# An antibody Fv against a Lysobacter sigma factor domain

The target was the RNA polymerase sigma factor 70 region 4 type 2 domain-containing protein from Lysobacter.

Target sequence: MDKERIWSEFVAALDSLPPTTRAVFLLHRLFDANFEDIERTTGVRMEACSRHLDVARRAMFDAAQRQSRASQDDSPQDPMR

Starting Fv, numbered sequentially along each chain: VH: QVQLVQSGGGVVQPGRSLKLSCLASGYTFTDKRMNWVKQRPGRGLEWIGRINAGIGTVHYNQDFKDRFTISRDKSKNTLYLQMNSLRPEDTAVYYCARSELFFIVDWGQGTLVTVSS VL: DIQMTQSPSTLSASVGDRVTITCKASENVFILLSWYQQKPGKAPKLLIYGASSLETGVPSRFSGSGSGTDFTLTISSLQPDDFATYYCGQDLEYPVTFGQGTKVEVK

Here is the predicted structure of the unmutated complex.
Amino acid sequence: MDKERIWSEFVAALDSLPPTTRAVFLLHRLFDANFEDIERTTGVRMEACSRHLDVARRAMFDAAQRQSRASQDDSPQDPMR
Amino acid sequence: QVQLVQSGGGVVQPGRSLKLSCLASGYTFTDKRMNWVKQRPGRGLEWIGRINAGIGTVHYNQDFKDRFTISRDKSKNTLYLQMNSLRPEDTAVYYCARSELFFIVDWGQGTLVTVSS
Amino acid sequence: DIQMTQSPSTLSASVGDRVTITCKASENVFILLSWYQQKPGKAPKLLIYGASSLETGVPSRFSGSGSGTDFTLTISSLQPDDFATYYCGQDLEYPVTFGQGTKVEVK
């Protein structure tokens, strides 16, 4: 598995998140923390954790769109148009 | 080489319980997440849940959480699925599977469970 | 829950054909999308992970593309070994969910 590629894509997508939202996402999805554990370690209330996960998912949509546009970089072969 | 060898299936009557086993080898068991996946005859794949084999945290599909329990024994490198109050719709092949990051990668051979009167 | 919808449900093809299977997610799954091949009586086999990365030992005629909600699995030149059922699966959000499958069968 190309873990470097996958991790690189994640870092790029997560950089746009608020620090709290990023922390909730990483703790839950990578470190298998449940919402009770997240509240204990971060102070984020349990009922807010799912909202943070939704925000993270939405932000990753924006990152995916930016990556798609970047991969479609224009060729300089026709600058007079 | 990763190997996942499954056992514990069979034919059982409705309302009974059954415990499936999945013996893992070829990697450090406690470093990985493990999954159970259900496939009814002629149907697609349905995720039951995932356990962190190291710390023991489990994430369940809500559809299975009340009757099915995922556990593991670190000393035996074995993943378990406890199925209670079995119904005819639980008749399926059950796969254990190992995850890498966010991807299910290696699959066991599957265990057939048949629930019939 | 995120629904994964594959098209087509069944595809008839001949050896040598270019085969394209699509997978649509009801919500953004980023690049956390995998493709699996399953033959009768066998476990699923991972082909593609991270939307576009080829798993070790998978022939280069398989490729994946897409991100977000729209994904494609392509077999550039279908071989006899490729007649099987294909599933996509997302792992961004719990519960992990799979497409309903696409059966690729002999024309």

Everything said here about structure and binding comes from computed predictions, not measurements.

## The loops around target Arg29 and Asp32

The first trial combined heavy Thr57Ser, light Ser52Leu and light Tyr94Trp, and computed binding went down from that of the starting design, which remained the baseline. Heavy Ser57 kept the hydrogen bond to the backbone of target Asp32 but, lacking threonine's methyl group, no longer packed against that residue. Light Leu52 could not reproduce the serine's hydrogen bond to target Arg5. Light Trp94 lay against target His28 and Arg29 but lost the tyrosine's hydrogen bond to Arg29. Any of these losses could have contributed.

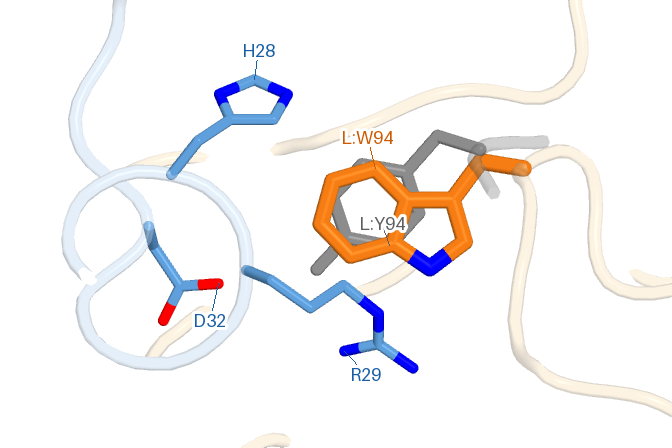
Light Tyr94Trp beside target His28, Arg29 and Asp32, with the old side chain in gray, the new one in orange and target residues in blue. The close-ups each come from a single predicted structure, whose polar contacts are dashed; some don't hold up in repeat predictions, and the text doesn't count them.

Heavy Ala53Leu, in CDR-H2, left predicted affinity about the same and was not kept. Neither side chain made a lasting contact with the target. Nearby, heavy Arg33 moved its hydrogen bond from the backbone of target Leu30 to that of Arg29, and heavy Ile55 settled against target Asp32, with no evident net benefit.

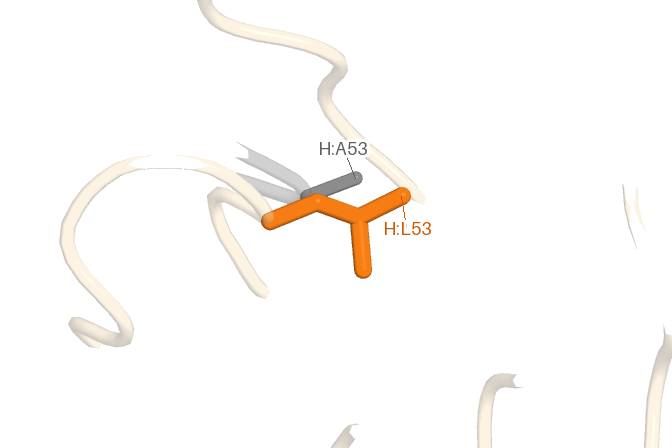
Heavy Ala53Leu, with no target residue near enough to be drawn.

With heavy Asn52Asp, Glu100Tyr and Phe102Ser together, predicted affinity decreased sharply. The variant could not be placed reliably on the target, so only the old contacts offer clues. Heavy Asn52 had hydrogen-bonded to target Asp32, where another aspartate would invite repulsion. Heavy Glu100 had formed a salt bridge with target Lys3, and heavy Phe102 had packed against target Phe10, Arg29 and Leu30, a surface serine is too small to cover. The trial could not separate these effects.

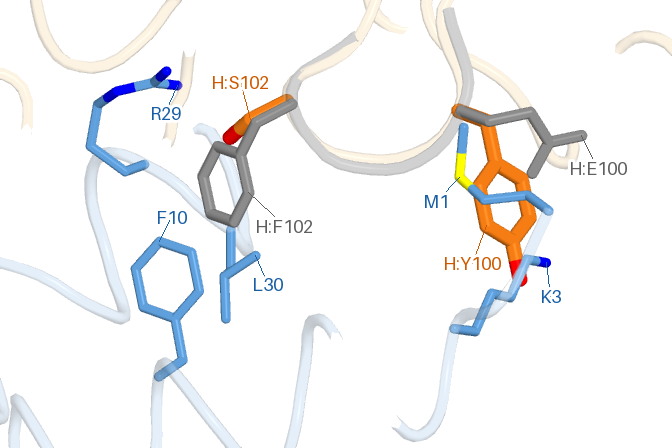
Heavy Glu100Tyr and Phe102Ser, laid onto the earlier design's pose, with target Met1, Lys3, Phe10, Arg29 and Leu30.

## Light CDR2 and the target's first helix

Light Gly50Trp on its own had a strongly negative predicted effect. The glycine's backbone had hydrogen-bonded to target Arg5. Tryptophan reached target Trp7 instead, but that bond disappeared, as did the contacts of heavy Glu100 with target Met1 and Lys3. A bulky ring here probably disturbed the close approach of the helix.

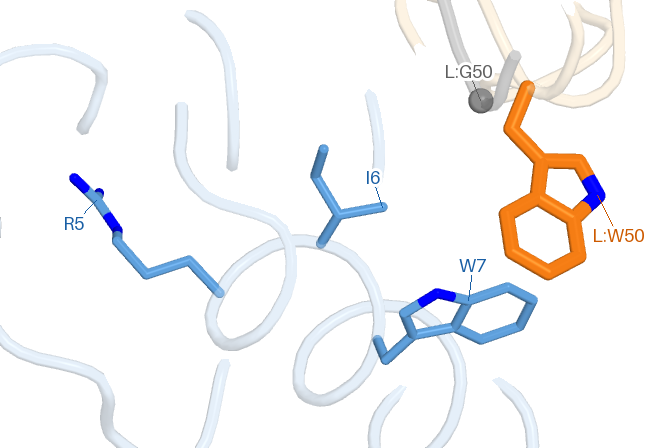
Light Gly50Trp with target Arg5, Ile6 and Trp7.

The next trial joined light Gly50Trp to light Tyr49Gly and heavy Arg33Leu, and computed binding fell far below the baseline. No trustworthy model of the complex emerged. Light Tyr49, a framework residue, had covered target Met1, Asp2 and Ile6 and hydrogen-bonded to the Asp2 backbone, while heavy Arg33 had formed a salt bridge with target Asp32. The new residues could supply neither interaction, but since the tryptophan was already damaging alone, the cost of the other two replacements remained uncertain.

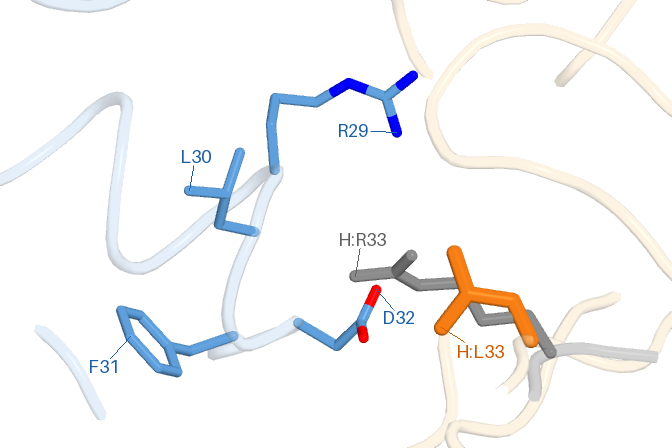
Heavy Arg33Leu with target Arg29, Leu30, Phe31 and Asp32.

## Light CDR1 and CDR3 against the target helices

Light Phe30Leu was expected to hurt binding. The CDR-L1 phenylalanine had stretched across target Glu9, Phe10, Ala13 and Met60, linking two helices, whereas leucine only grazed the last three. Hydrophobicity alone was apparently not enough, and the breadth of the ring seemed to matter.

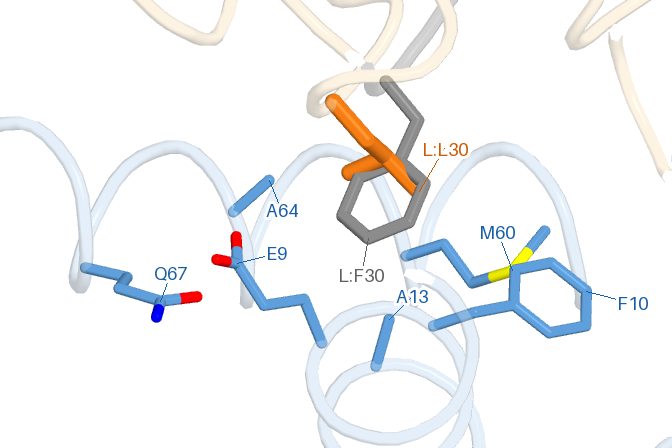
Light Phe30Leu with target Glu9, Phe10, Ala13 and Met60 among the surrounding residues.

Light Asn28Trp, Leu92Phe and Glu93Asp were tried together, and predicted affinity increased, making this variant the baseline. Light Asn28 had touched target Phe61 and hydrogen-bonded to the Arg57 backbone. Tryptophan gave up that bond but spread over target Met60, Phe61 and Ala64, a nonpolar helical face well suited to an indole.

In CDR-L3, light Phe92 retained the backbone hydrogen bond to target Arg29 and the packing on Arg57 and Met60, though not on Phe25. Light Asp93 preserved the salt bridge to target Arg57 and no longer sat close to the like charge of target Asp54. The gain came despite light Glu27 losing its own salt bridge to Arg57. Broader packing and less repulsion were both plausible causes, and no single replacement could be credited.

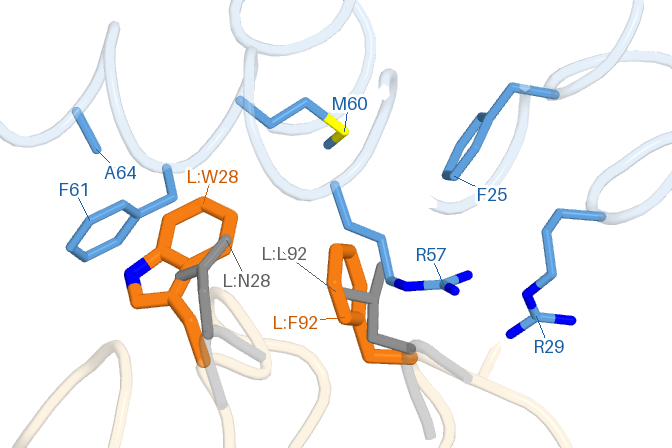
Light Leu92Phe and Asn28Trp with target Phe25, Arg29, Arg57, Met60, Phe61 and Ala64.

## The light chain opposite target Met1 and Phe10

Computed binding was essentially unchanged by light Glu55Gln, which was not carried forward. The glutamate had only brushed target Met1, and the glutamine found no regular partner, suggesting that charge mattered little at this edge of the interface.

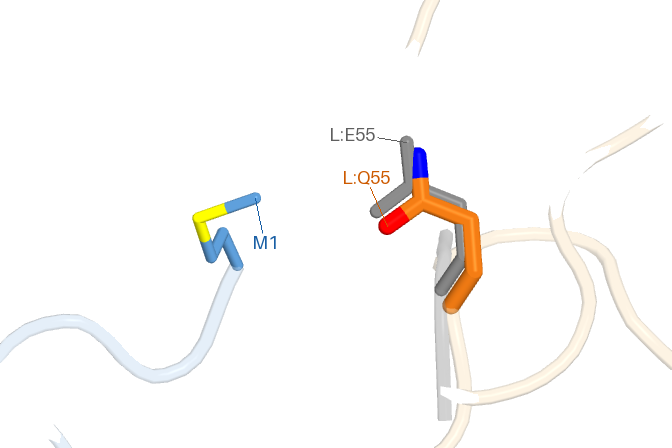
Light Glu55Gln near target Met1.

Light Leu32Phe raised computed binding and became part of the baseline. The leucine had touched target Phe10 in the starting design but no longer did so consistently. Phenylalanine restored the contact, probably because its longer, flat side chain reached the target's aromatic ring more readily.

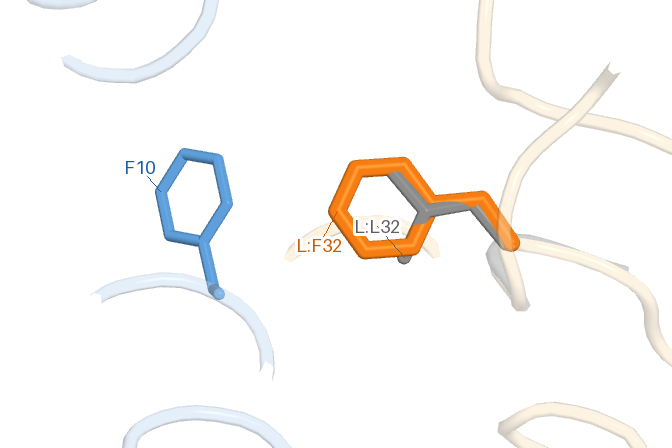
Light Leu32Phe with target Phe10.

For light Phe32Ile, Ser53Ile and Tyr94Asn in combination, the predicted effect was strongly negative. Light Ile32 lost touch with target Phe10. Light Ile53 packed against target Arg5 and Ile6 but sacrificed the serine's hydrogen bond to Arg5, and the backbone bond from light Gly50 to that arginine went too. Light Asn94 scarcely reached target Arg29, which the tyrosine had both packed against and hydrogen-bonded. The added nonpolar contact evidently could not offset these combined losses.

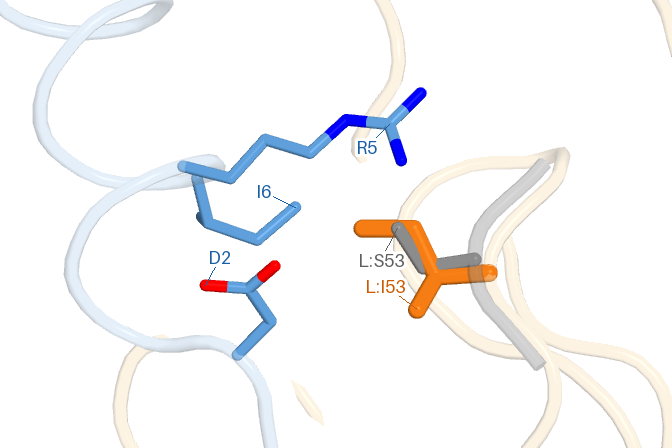
Light Ser53Ile with target Asp2, Arg5 and Ile6.

Light Phe32Tyr lowered predicted affinity, so phenylalanine stayed. Tyrosine made only glancing contact with target Phe10 and Arg29, and neighbouring light Phe30 lost its packing on target Glu9 and Phe10. The extra hydroxyl may have been hard to accommodate, displacing both rings.

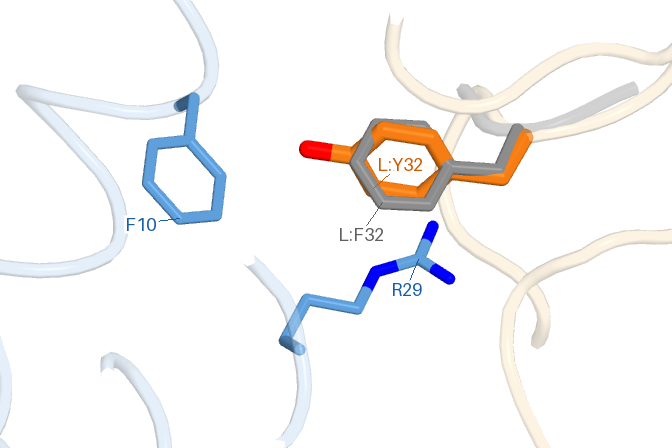
Light Phe32Tyr with target Phe10 and Arg29.

## The second CDR of each chain

Heavy Ala53Leu was tried again on the current baseline, and this time computed binding went up, so it was kept. The leucine still had no persistent contact with the target. Heavy Lys32 was no longer near the like charge of target Lys3, but that had also happened in the earlier, neutral trial. Meanwhile heavy Thr57 lost its hydrogen bond to the target Asp32 backbone, and heavy Glu100 its salt bridge to target Lys3. The contacts did not explain the gain.

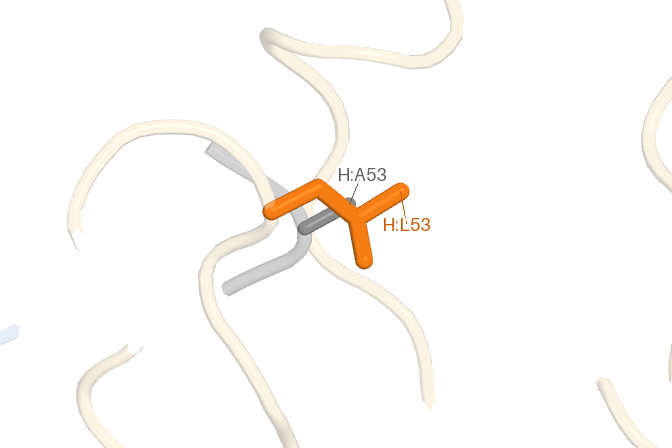
Heavy Ala53Leu in the later baseline, again with no target residue close enough to show.

The predicted effect of light Ser52Glu was neutral, and serine was retained. By now the serine made only marginal contact with target Arg5. Glutamate formed a salt bridge with that arginine but also approached target Glu9, so attraction and repulsion may have cancelled.

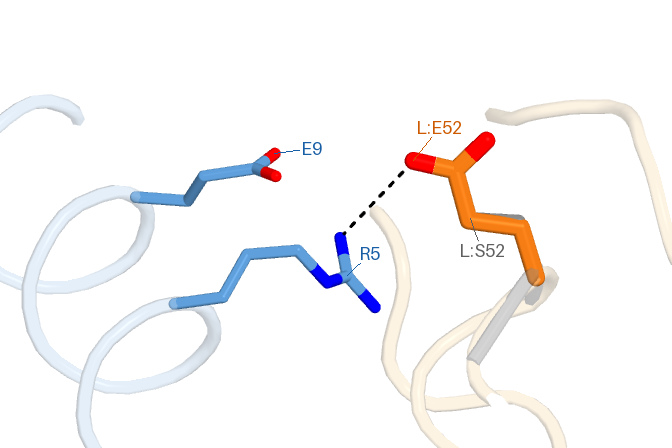
Light Ser52Glu with target Arg5 and Glu9.

## The face spanning target Met1, Glu9 and Arg29

Predicted affinity dropped steeply with light Ile31Ser. The isoleucine had packed against target Glu9, whereas serine hardly touched Glu9 or Arg5. Light Phe30 also came away from target Glu9 and Phe10, and light Trp28 from target Met60. The branched side chain therefore seemed to help seat the whole CDR-L1 loop.

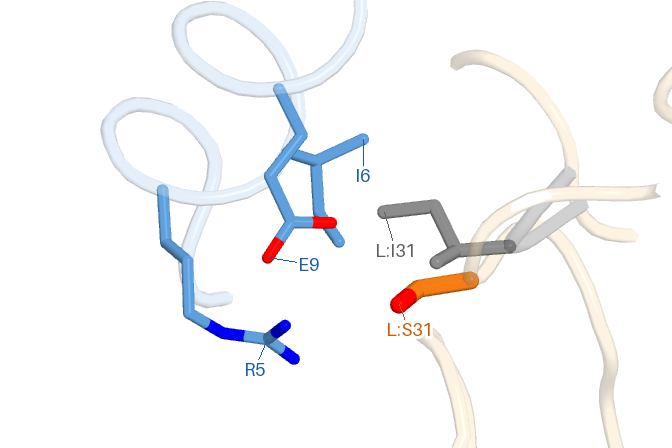
Light Ile31Ser with target Arg5, Ile6 and Glu9.

Light Phe32Leu, Asp91Gly and Phe92Glu together were expected to hurt binding severely. Light Leu32 still touched target Phe10, although this reversed an earlier favorable replacement. Light Gly91 kept the backbone hydrogen bond to target Arg29 but had no carboxylate for the salt bridge. Light Glu92 gained a salt bridge to target Arg57 while giving up packing on Met60, and light Trp28 lost target Ala64. Added charge pairing at Arg57 did not rescue the combination, though the loss could not be assigned to one replacement.

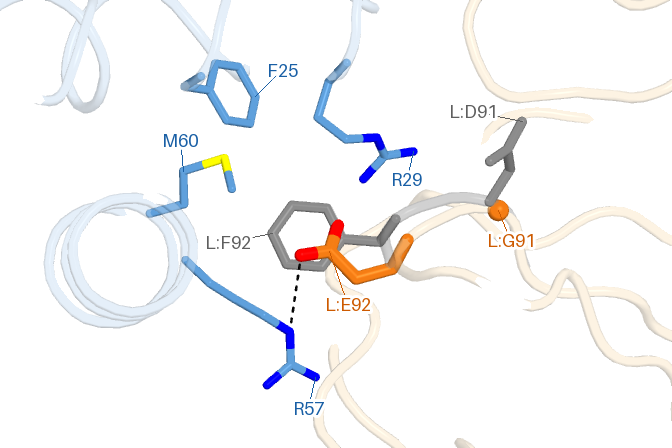
Light Phe92Glu and Asp91Gly with target Phe25, Arg29, Arg57 and Met60.

Heavy Phe103Tyr, in CDR-H3, sent computed binding down sharply. The phenylalanine had rested on target Met1 and Ile6, but tyrosine held no stable contact, and heavy Glu100 also lost Met1. As at light position 32, a hydroxyl appeared to fit poorly where the ring met nonpolar side chains.

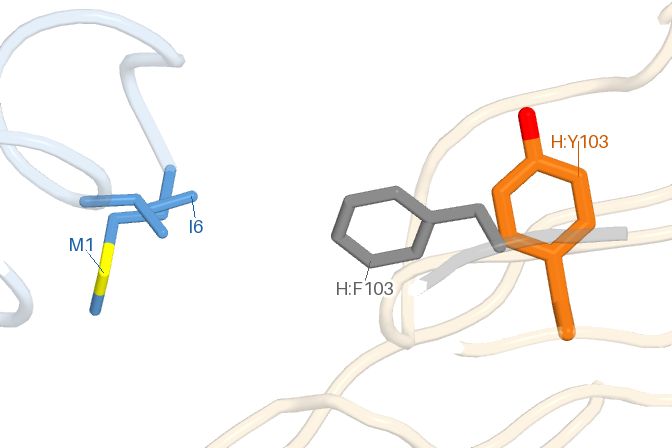
Heavy Phe103Tyr with target Met1 and Ile6.

## What this target wants from a binder

The best design carried heavy Ala53Leu with light Asn28Trp, Leu32Phe, Leu92Phe and Glu93Asp. Its predicted affinity was far above that of the starting Fv, and its interface was modelled with confidence.

Final sequence: VH: QVQLVQSGGGVVQPGRSLKLSCLASGYTFTDKRMNWVKQRPGRGLEWIGRINLGIGTVHYNQDFKDRFTISRDKSKNTLYLQMNSLRPEDTAVYYCARSELFFIVDWGQGTLVTVSS VL: DIQMTQSPSTLSASVGDRVTITCKASEWVFIFLSWYQQKPGKAPKLLIYGASSLETGVPSRFSGSGSGTDFTLTISSLQPDDFATYYCGQDFDYPVTFGQGTKVEVK

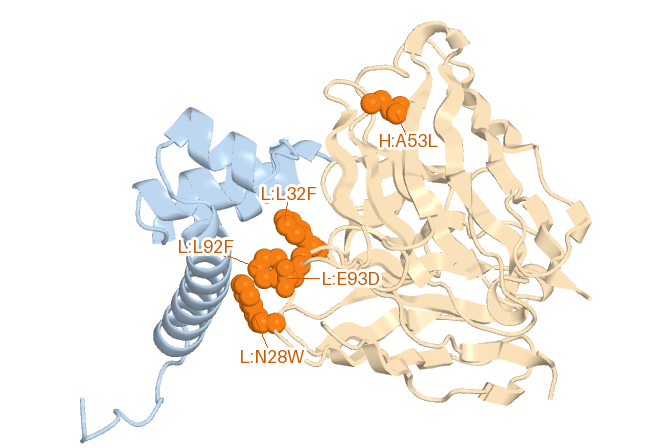
The final complex, with the target in pale blue, the binder in pale orange and side chains that differ from the start as orange spheres.

The predictions favored large nonpolar side chains against the target's helices. Single replacements supported phenylalanine at light 30 and 32, around target Phe10, and at heavy 103, over target Met1 and Ile6, along with isoleucine at light 31 against target Glu9. Light Trp28 and Phe92 near target Met60, with light Asp93 at target Arg57, were favored as a group. Heavy Leu53 helped only in the later background, for no clear reason.

The best model also retained light Asp91 and Tyr94 at target Arg29, heavy Arg33 and Asn52 at target Asp32, and light Ser53 at target Arg5, each offering a complementary charge or hydrogen bond. Heavy Phe102 and light Tyr49 added aromatic packing. These residues were changed only in combinations, so their individual importance was less certain.

The predictions argued against tryptophan in place of light Gly50, smaller side chains at light 30 and 31, and tyrosine at light 32 or heavy 103. Changing charge at the margins, at light 52 or 55, brought no predicted benefit.